Q: The target is a thioredoxin-dependent peroxiredoxin from Kineococcus: MRELGRHAHDHAQERAPLNLEVGDGFPVPDTVLADQHGDRLALRELWEQGPVLLVCVPAAFSTHCTAELGALAFEIDRFDDAGVQLAALSCDPVPALRAWGEDRVYPFPLLSDFWPHGQVSRALGAFDAELGVAQRLSLLVADGVVRWTLRGQAGAPRSLKAHLAALEV

The starting nanobody, numbered sequentially like the target, is: QVQLVESGGALVQPGGSLRLSCAASGFTLRFRRARWYRQAPGKEREWVAGMEPYSGRTSYEDSVKGRFTISRDDARNTVYLQMNSLKPEDTAVYYCNVKRYGDYWGQGTQVTVSS

Computed backbone of the complex, before any changes:
Amino acid sequence: MRELGRHAHDHAQERAPLNLEVGDGFPVPDTVLADQHGDRLALRELWEQGPVLLVCVPAAFSTHCTAELGALAFEIDRFDDAGVQLAALSCDPVPALRAWGEDRVYPFPLLSDFWPHGQVSRALGAFDAELGVAQRLSLLVADGVVRWTLRGQAGAPRSLKAHLAALEV
Amino acid sequence: QVQLVESGGALVQPGGSLRLSCAASGFTLRFRRARWYRQAPGKEREWVAGMEPYSGRTSYEDSVKGRFTISRDDARNTVYLQMNSLKPEDTAVYYCNVKRYGDYWGQGTQVTVSS
Repeated sequence: MRELGRHAHDHAQERAPLNLEVGDGFPVPDTVLADQHGDRLALRELWEQGPVLLVCVPAAFSTHCTAELGALAFEIDRFDDAGVQLAALSCDPVPALRAWGEDRVYPFPLLSDFWPHGQVSRALGAFDAELGVAQRLSLLVADGVVRWTLRGQAGAPRSLKAHLAALEV
Repeated sequence: QVQLVESGGALVQPGGSLRLSCAASGFTLRFRRARWYRQAPGKEREWVAGMEPYSGRTSYEDSVKGRFTISRDDARNTVYLQMNSLKPEDTAVYYCNVKRYGDYWGQGTQVTVSS
């Protein structure tokens, strides 16, 4: 009985995913990531140019991720008119993002959070440790901090209408 | 502090070439969609060419495809429009455009194609 008690306090807390509450004012890490072309981008460089809607997605080529990014690409002029940049983030490696970006020709960067695996996703509370992918979380970032978020529901893409709400912030 | 300055407009003969420049200051042009528009006398401003942020993927209005080329020099923070095989129909004031907390336009540069 005592040997079993030694492990009891460890199960739930150590194995539970981090429960970061990302909301208004949450700091965004200034991390250098590769885009789909292998070019290095510091996240600071993006938000120093104006607000960025950072769209975290679980996997390149998935039906839901492709639908989400396709809708954003189709309405890119609405984001441009508001001065809001778009960027996607996933834990896929650069070659996968390159193939996906060439197939769909997205008009925004696809940033790789592959190595260290999920580094930015983990810092934003957007990493699914059981699946090893980014969660469906969208963040509006201005001046290095979060101003607005959209969390996806399981099994459904985030809608364009829901994303357009970021432009009203 | 955001400023776009076009230059390079001139009078040229049909079949001639020109290169327009748009120098940007107050922001990093690579991170924004750059566009060229033109406005002929008595007509509405029309889109001519665009360049996507980061990748620099280009797109063109059908009437200029194969004749015009948009390009970007990130070190000089400048976008260009190379115009070849110019026609009288290309006569217009040419504007560059970016969006950043609103719409930013240059002052325009006049291109005149006439014999």

A: Every structure and effect on binding described here is computed rather than measured.

Q: Binder K99, in CDR3, lies against target D80 and forms a salt bridge with D81. What does K99N do?

A: Predicted affinity decreases, and no reliable binding mode emerges. Neutral asparagine probably cannot replace lysine's attraction to these acids.

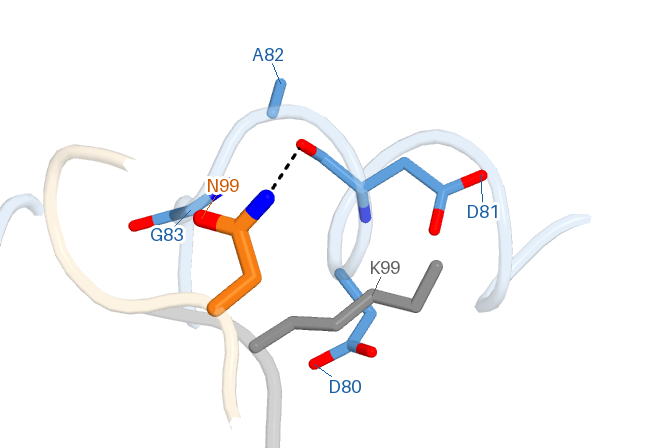
K99N beside target D80 and D81, with the old side chain gray, the new one orange and target residues blue. Each close-up shows one of several predicted models, with close polar atoms joined by dashes; the discussion ignores those that don't recur across predictions.

Q: What about R30N+F31K+Y101L+G102K? R30 pairs with target D39, F31 contacts target L41, E45 and Q49, Y101 rests on target G50 and P51, and G102 grazes target D81.

A: The predicted loss is large, and the binder's placement is uncertain. Removing a salt bridge and aromatic packing may both contribute, but no substitution is isolated.

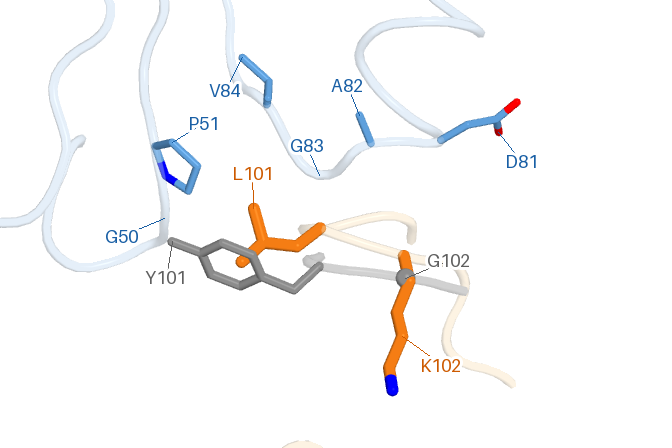
Y101L and G102K overlaid on the parent pose, near target G50, P51 and D81.

Q: Binder R35 forms salt bridges with D77 and D80 on a target helix. How does R35Q fare?

A: It comes out behind in the prediction, with no dependable contacts to inspect. Glutamine can hydrogen-bond but lacks the positive charge this acidic patch seems to favor.

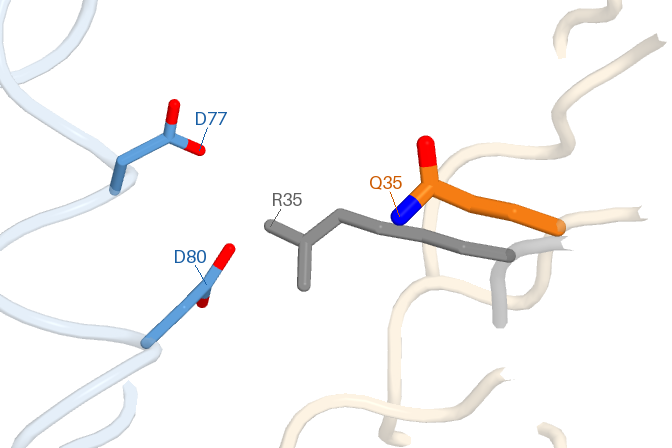
R35Q with target D77 and D80.

Q: And R30Q, at the CDR1 arginine that pairs with target D39?

A: It is predicted to diminish binding. The new geometry is unresolved, though losing the charge pair is a plausible cause.

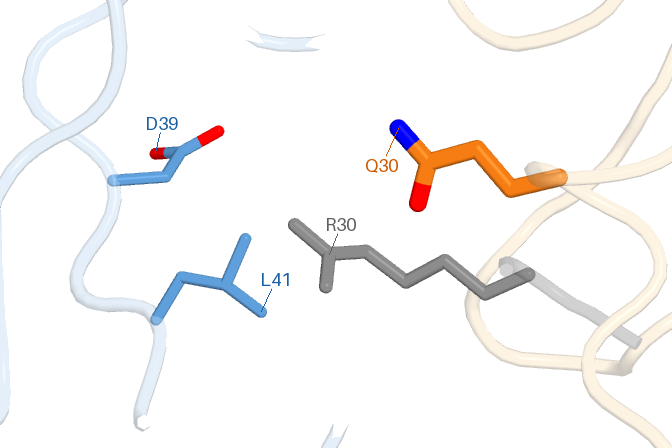
R30Q with target D39 and L41.

Q: F31H+R32Y+R33Y+Y101F revisits F31 and Y101. R32 hydrogen-bonds to the target backbone at Q49 and G83 and contacts Q85, while R33 meets target I76 and pairs with D80. What happens?

A: Predicted affinity decreases sharply, leaving no trustworthy pose. Rigid, neutral tyrosines may be poor replacements for flexible, charged arginines, although the other substitutions could share the blame.

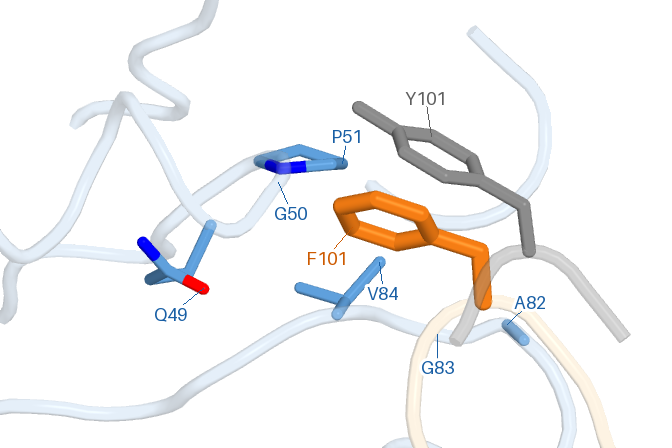
Y101F overlaid on the parent pose, near target G50 and P51.

Q: Binder T28 sits against target Q49, hydrogen-bonding through both backbone and side chain. What does T28N change?

A: Predicted affinity is about the same, so the parent sequence stays. N28 keeps only the backbone bond, suggesting that threonine's side chain adds little here.

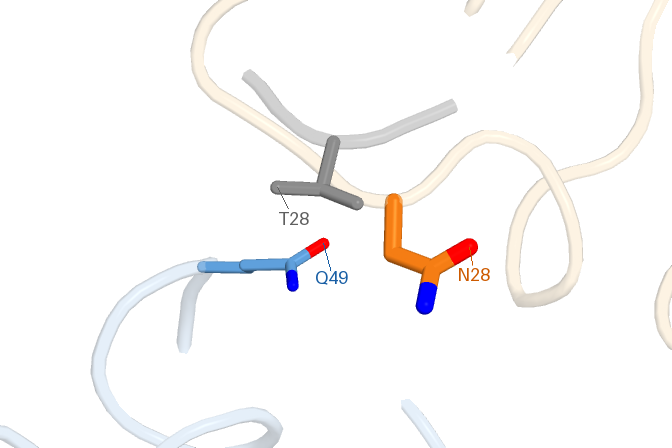
T28N with target Q49.

Q: What about R32Q, given that arginine's contacts with target Q49, G83 and Q85?

A: The prediction is roughly level, and R32 is retained. Glutamine only brushes target Q49, so arginine's hydrogen bonds apparently bring little net benefit, perhaps because water competes for them.

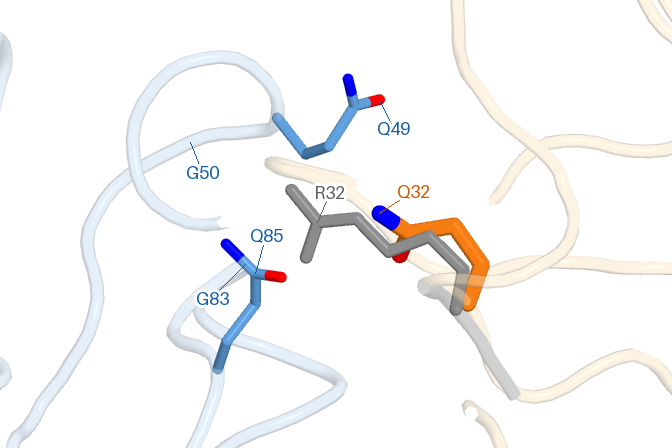
R32Q with target Q49, G83 and Q85.

Q: R35G+P53R changes the partner of target D77 and D80, plus a CDR2 proline that skims target P107. How does it compare?

A: This is a predicted loss, without a settled pose. Removing the charge at binder position 35 could explain it, so the effect of P53R remains unclear.

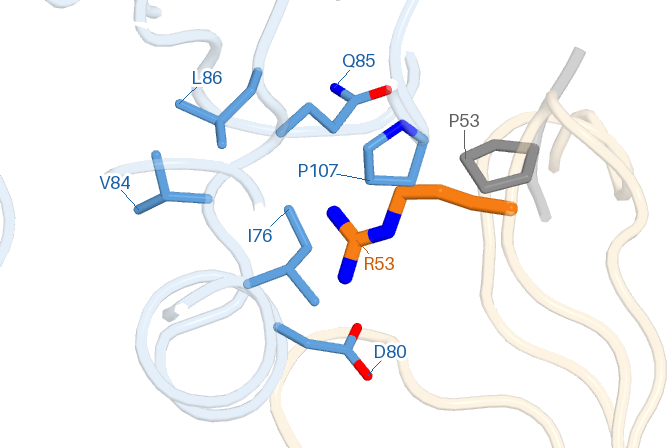
P53R with target I76, D80 and P107.

Q: Binder Y54 lies against target L41 and P109, and G102 is just within reach of target D81. What follows from Y54S+G102R?

A: The design falls far behind in the prediction and cannot be placed reliably. Serine probably leaves nonpolar surface uncovered, though replacing flexible glycine with bulky arginine could also disturb CDR3.

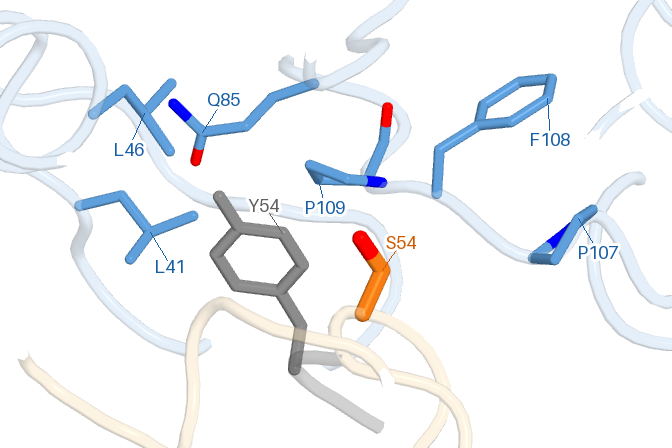
Y54S overlaid on the parent pose, near target L41, P107 and P109.

Q: And F27I+G102D, where the old residues lightly touch target Q49 and D81, respectively?

A: Predicted binding hardly changes, and neither is kept. I27 still grazes target Q49, and D102 has no stable contact. Changes elsewhere may cancel: for example, binder R35 gains a salt bridge to target D81 while binder R57 leaves target V105.

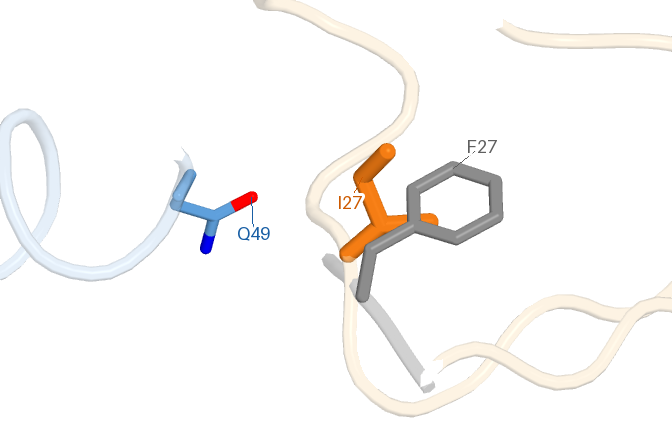
F27I with target Q49.

Q: What does R35D do at the arginine bridging target D77 and D80?

A: It is predicted to diminish binding greatly. No credible pose results, but repulsion between acids would explain why reversing this charge costs more than neutralizing it.

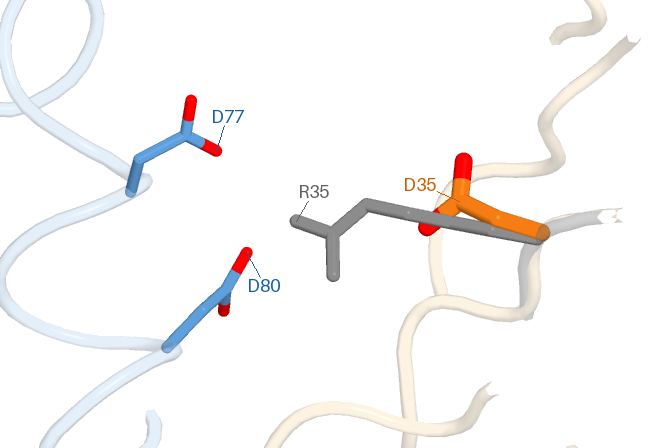
R35D overlaid on the parent pose, beside target D77 and D80.

Q: T28N+P53I alters the threonine bonded to target Q49 and the proline near target P107. What is the result?

A: Predicted affinity decreases, and the contacts are undetermined. Since T28N alone is neutral, P53I is the likelier cause, perhaps because proline helps shape CDR2.

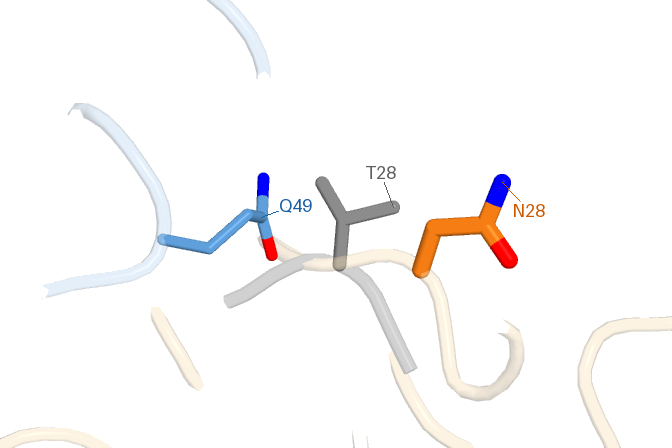
T28N beside target Q49.

Q: How about F27L+R30W+Y54N+Y101F? On the target, the old residues meet Q49, D39, L41 with P109, and G50 with P51, respectively.

A: A large predicted loss follows, with no clear binding geometry. Giving up the binder's R30 charge and Y54 ring fits earlier losses, but their shares cannot be separated.

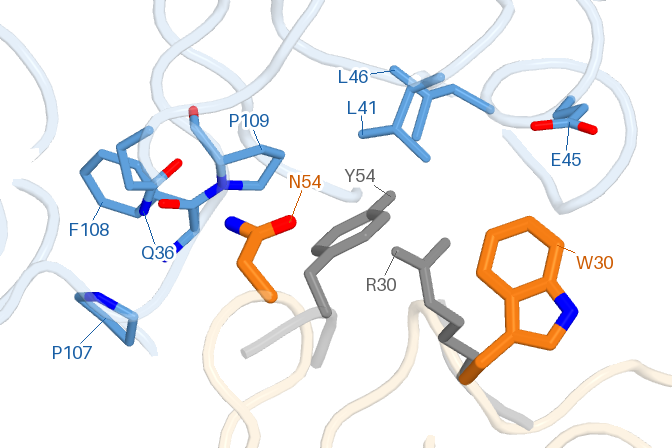
Y54N and R30W overlaid on the parent pose, near target L41, E45 and P109.

Q: What happens with Y101G, at the CDR3 tyrosine resting on target G50 and P51?

A: The modelled interface improves, and this becomes the parent sequence. G101 makes a backbone-to-backbone hydrogen bond with target D80, probably because small, flexible glycine lets the loop approach the helix. The gain comes despite binder R32, R35 and K99 losing their respective hydrogen bond to target G83, salt bridge to D80 and packing against D81.

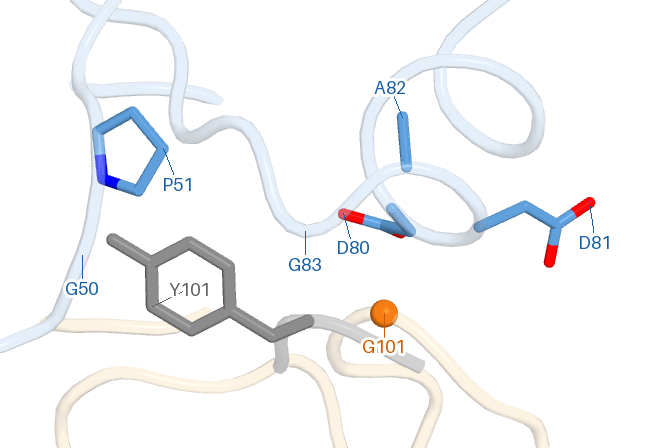
Y101G with target G50, P51 and D80.

Q: In this parent sequence, T28 grazes target Q49, R57 lies against target V105, R100 skims target D80 and G83, and G102 brushes target D81. What does T28S+R57I+R100M+G102N do?

A: It comes out ahead in the prediction, and all four substitutions carry forward. I57 keeps the contact with target V105, M100 remains marginal, and S28 and N102 have no persistent partners.

The pose shifts: binder F27, R30 and F31 gain contacts with target Q49, D35 and L41, respectively, while binder R33 leaves target I76 and P107. Nonpolar isoleucine plausibly suits valine, but no single substitution can take the credit.

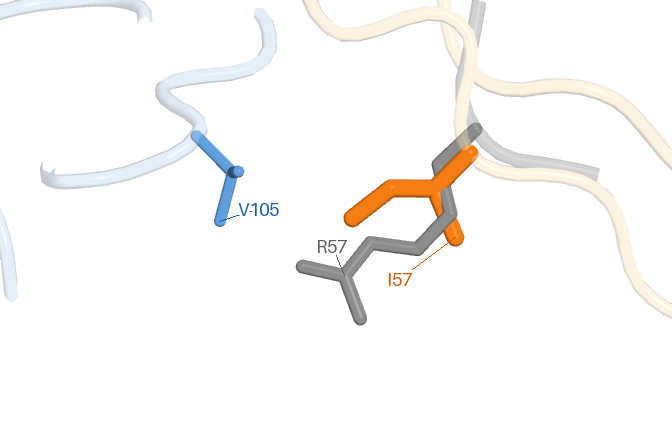
R57I beside target V105, with the old binder overlaid on the new pose.

Q: Binder S28 now lacks a steady partner, and R33 pairs with target D77 and D80. What about S28T+R33K?

A: Predicted affinity increases, making this the parent sequence. T28 regains its backbone bond to target Q49. K33 lies against target D77, forms a salt bridge with it and makes a backbone hydrogen bond to D80.

Binder R32 also engages target G83 and binder R35 pairs with target D81, while binder R30 loses salt bridges to target D35 and E45. Slimmer lysine may fit the acidic helix better, though either substitution could drive the gain.

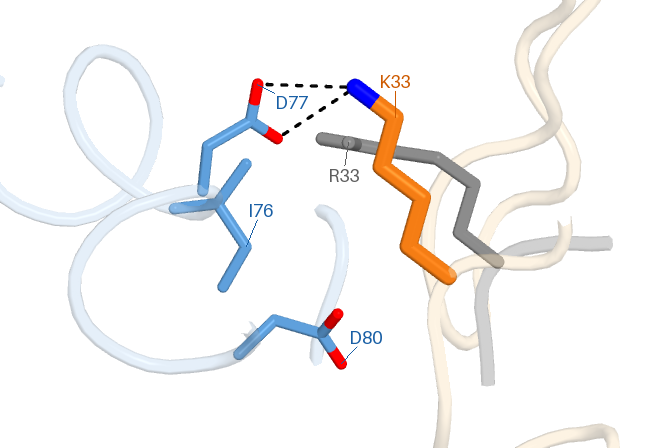
R33K with target I76, D77 and D80.

Q: Consider P53N+Y54R+S55P+G101T. P53 contacts target I76 and D80, Y54 bonds to target D35 and covers P107 through P109, S55 touches target P107, and G101 shares a backbone bond with target D81. How does it fare?

A: The modelled interface deteriorates markedly, so the parent sequence stands. In a shifted pose, N53 hydrogen-bonds to target D80, R54 keeps only target P107, P55 meets target V105, and T101 bonds to target Q49. Reduced aromatic packing and a redirected CDR3 are both plausible causes.

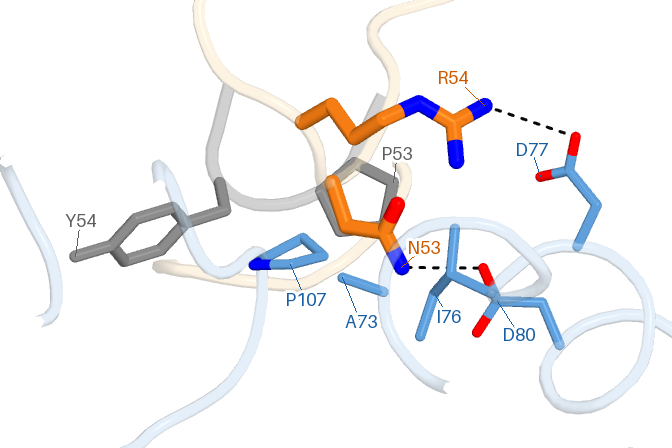
Y54R and P53N near target I76, D80 and P107, with the old binder overlaid on the new pose.

Q: Binder M100 only skims target D80 through G83. What does M100N do?

A: It brings a large predicted loss and is not kept. N100 hydrogen-bonds to the target backbone at Q49, and binder K99 gains a salt bridge to target D81. However, binder G101 loses its backbone bond to target D81, and binder R32 and P53 lose packing against target G83 and D80. The new polar contact may pull CDR3 out of a better arrangement.

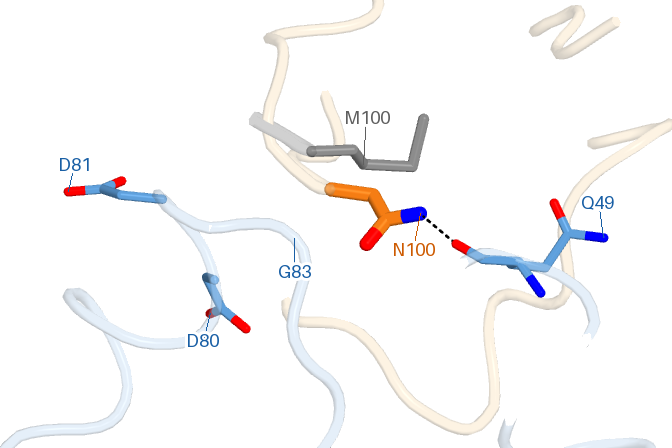
M100N with target Q49, D80, D81 and G83.

Q: Which design is best overall?

A: The one carrying R33K+R57I+R100M+Y101G+G102N, which comes out far ahead of the start in the prediction and has a confidently modelled interface. Its sequence is: QVQLVESGGALVQPGGSLRLSCAASGFTLRFRKARWYRQAPGKEREWVAGMEPYSGITSYEDSVKGRFTISRDDARNTVYLQMNSLKPEDTAVYYCNVKMGNDYWGQGTQVTVSS

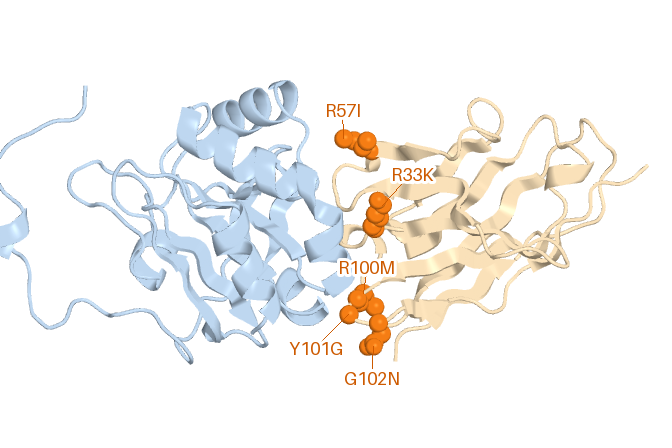
The final complex, with the target pale blue, the binder pale orange and side chains that differ from the start as orange spheres.

Q: What does this target want from a binder?

A: The predictions favor positive side chains at binder positions 33, 35 and 99, facing the acidic target helix bearing D77, D80 and D81. Glycine at binder position 101 appears to let the CDR3 backbone bond to that helix, and methionine is preferred to asparagine at 100.

In CDR2, they favor proline at 53 against target I76 and D80 and an aromatic ring at 54 over target P107 through P109, with isoleucine at 57 fitting against target V105, though this evidence comes from combined substitutions. Binder F31 adds nonpolar contact with target L46. Binder T28 and R32 bond to target Q49, but each tolerates a polar replacement in the starting design.

The predictions argue against neutralizing binder R30, R35 or K99, at least in the starting pose, and especially against an acid at 35. They also discourage trading the Y54 ring for a polar side chain, or assuming that a lightly contacting residue such as M100 is free to change.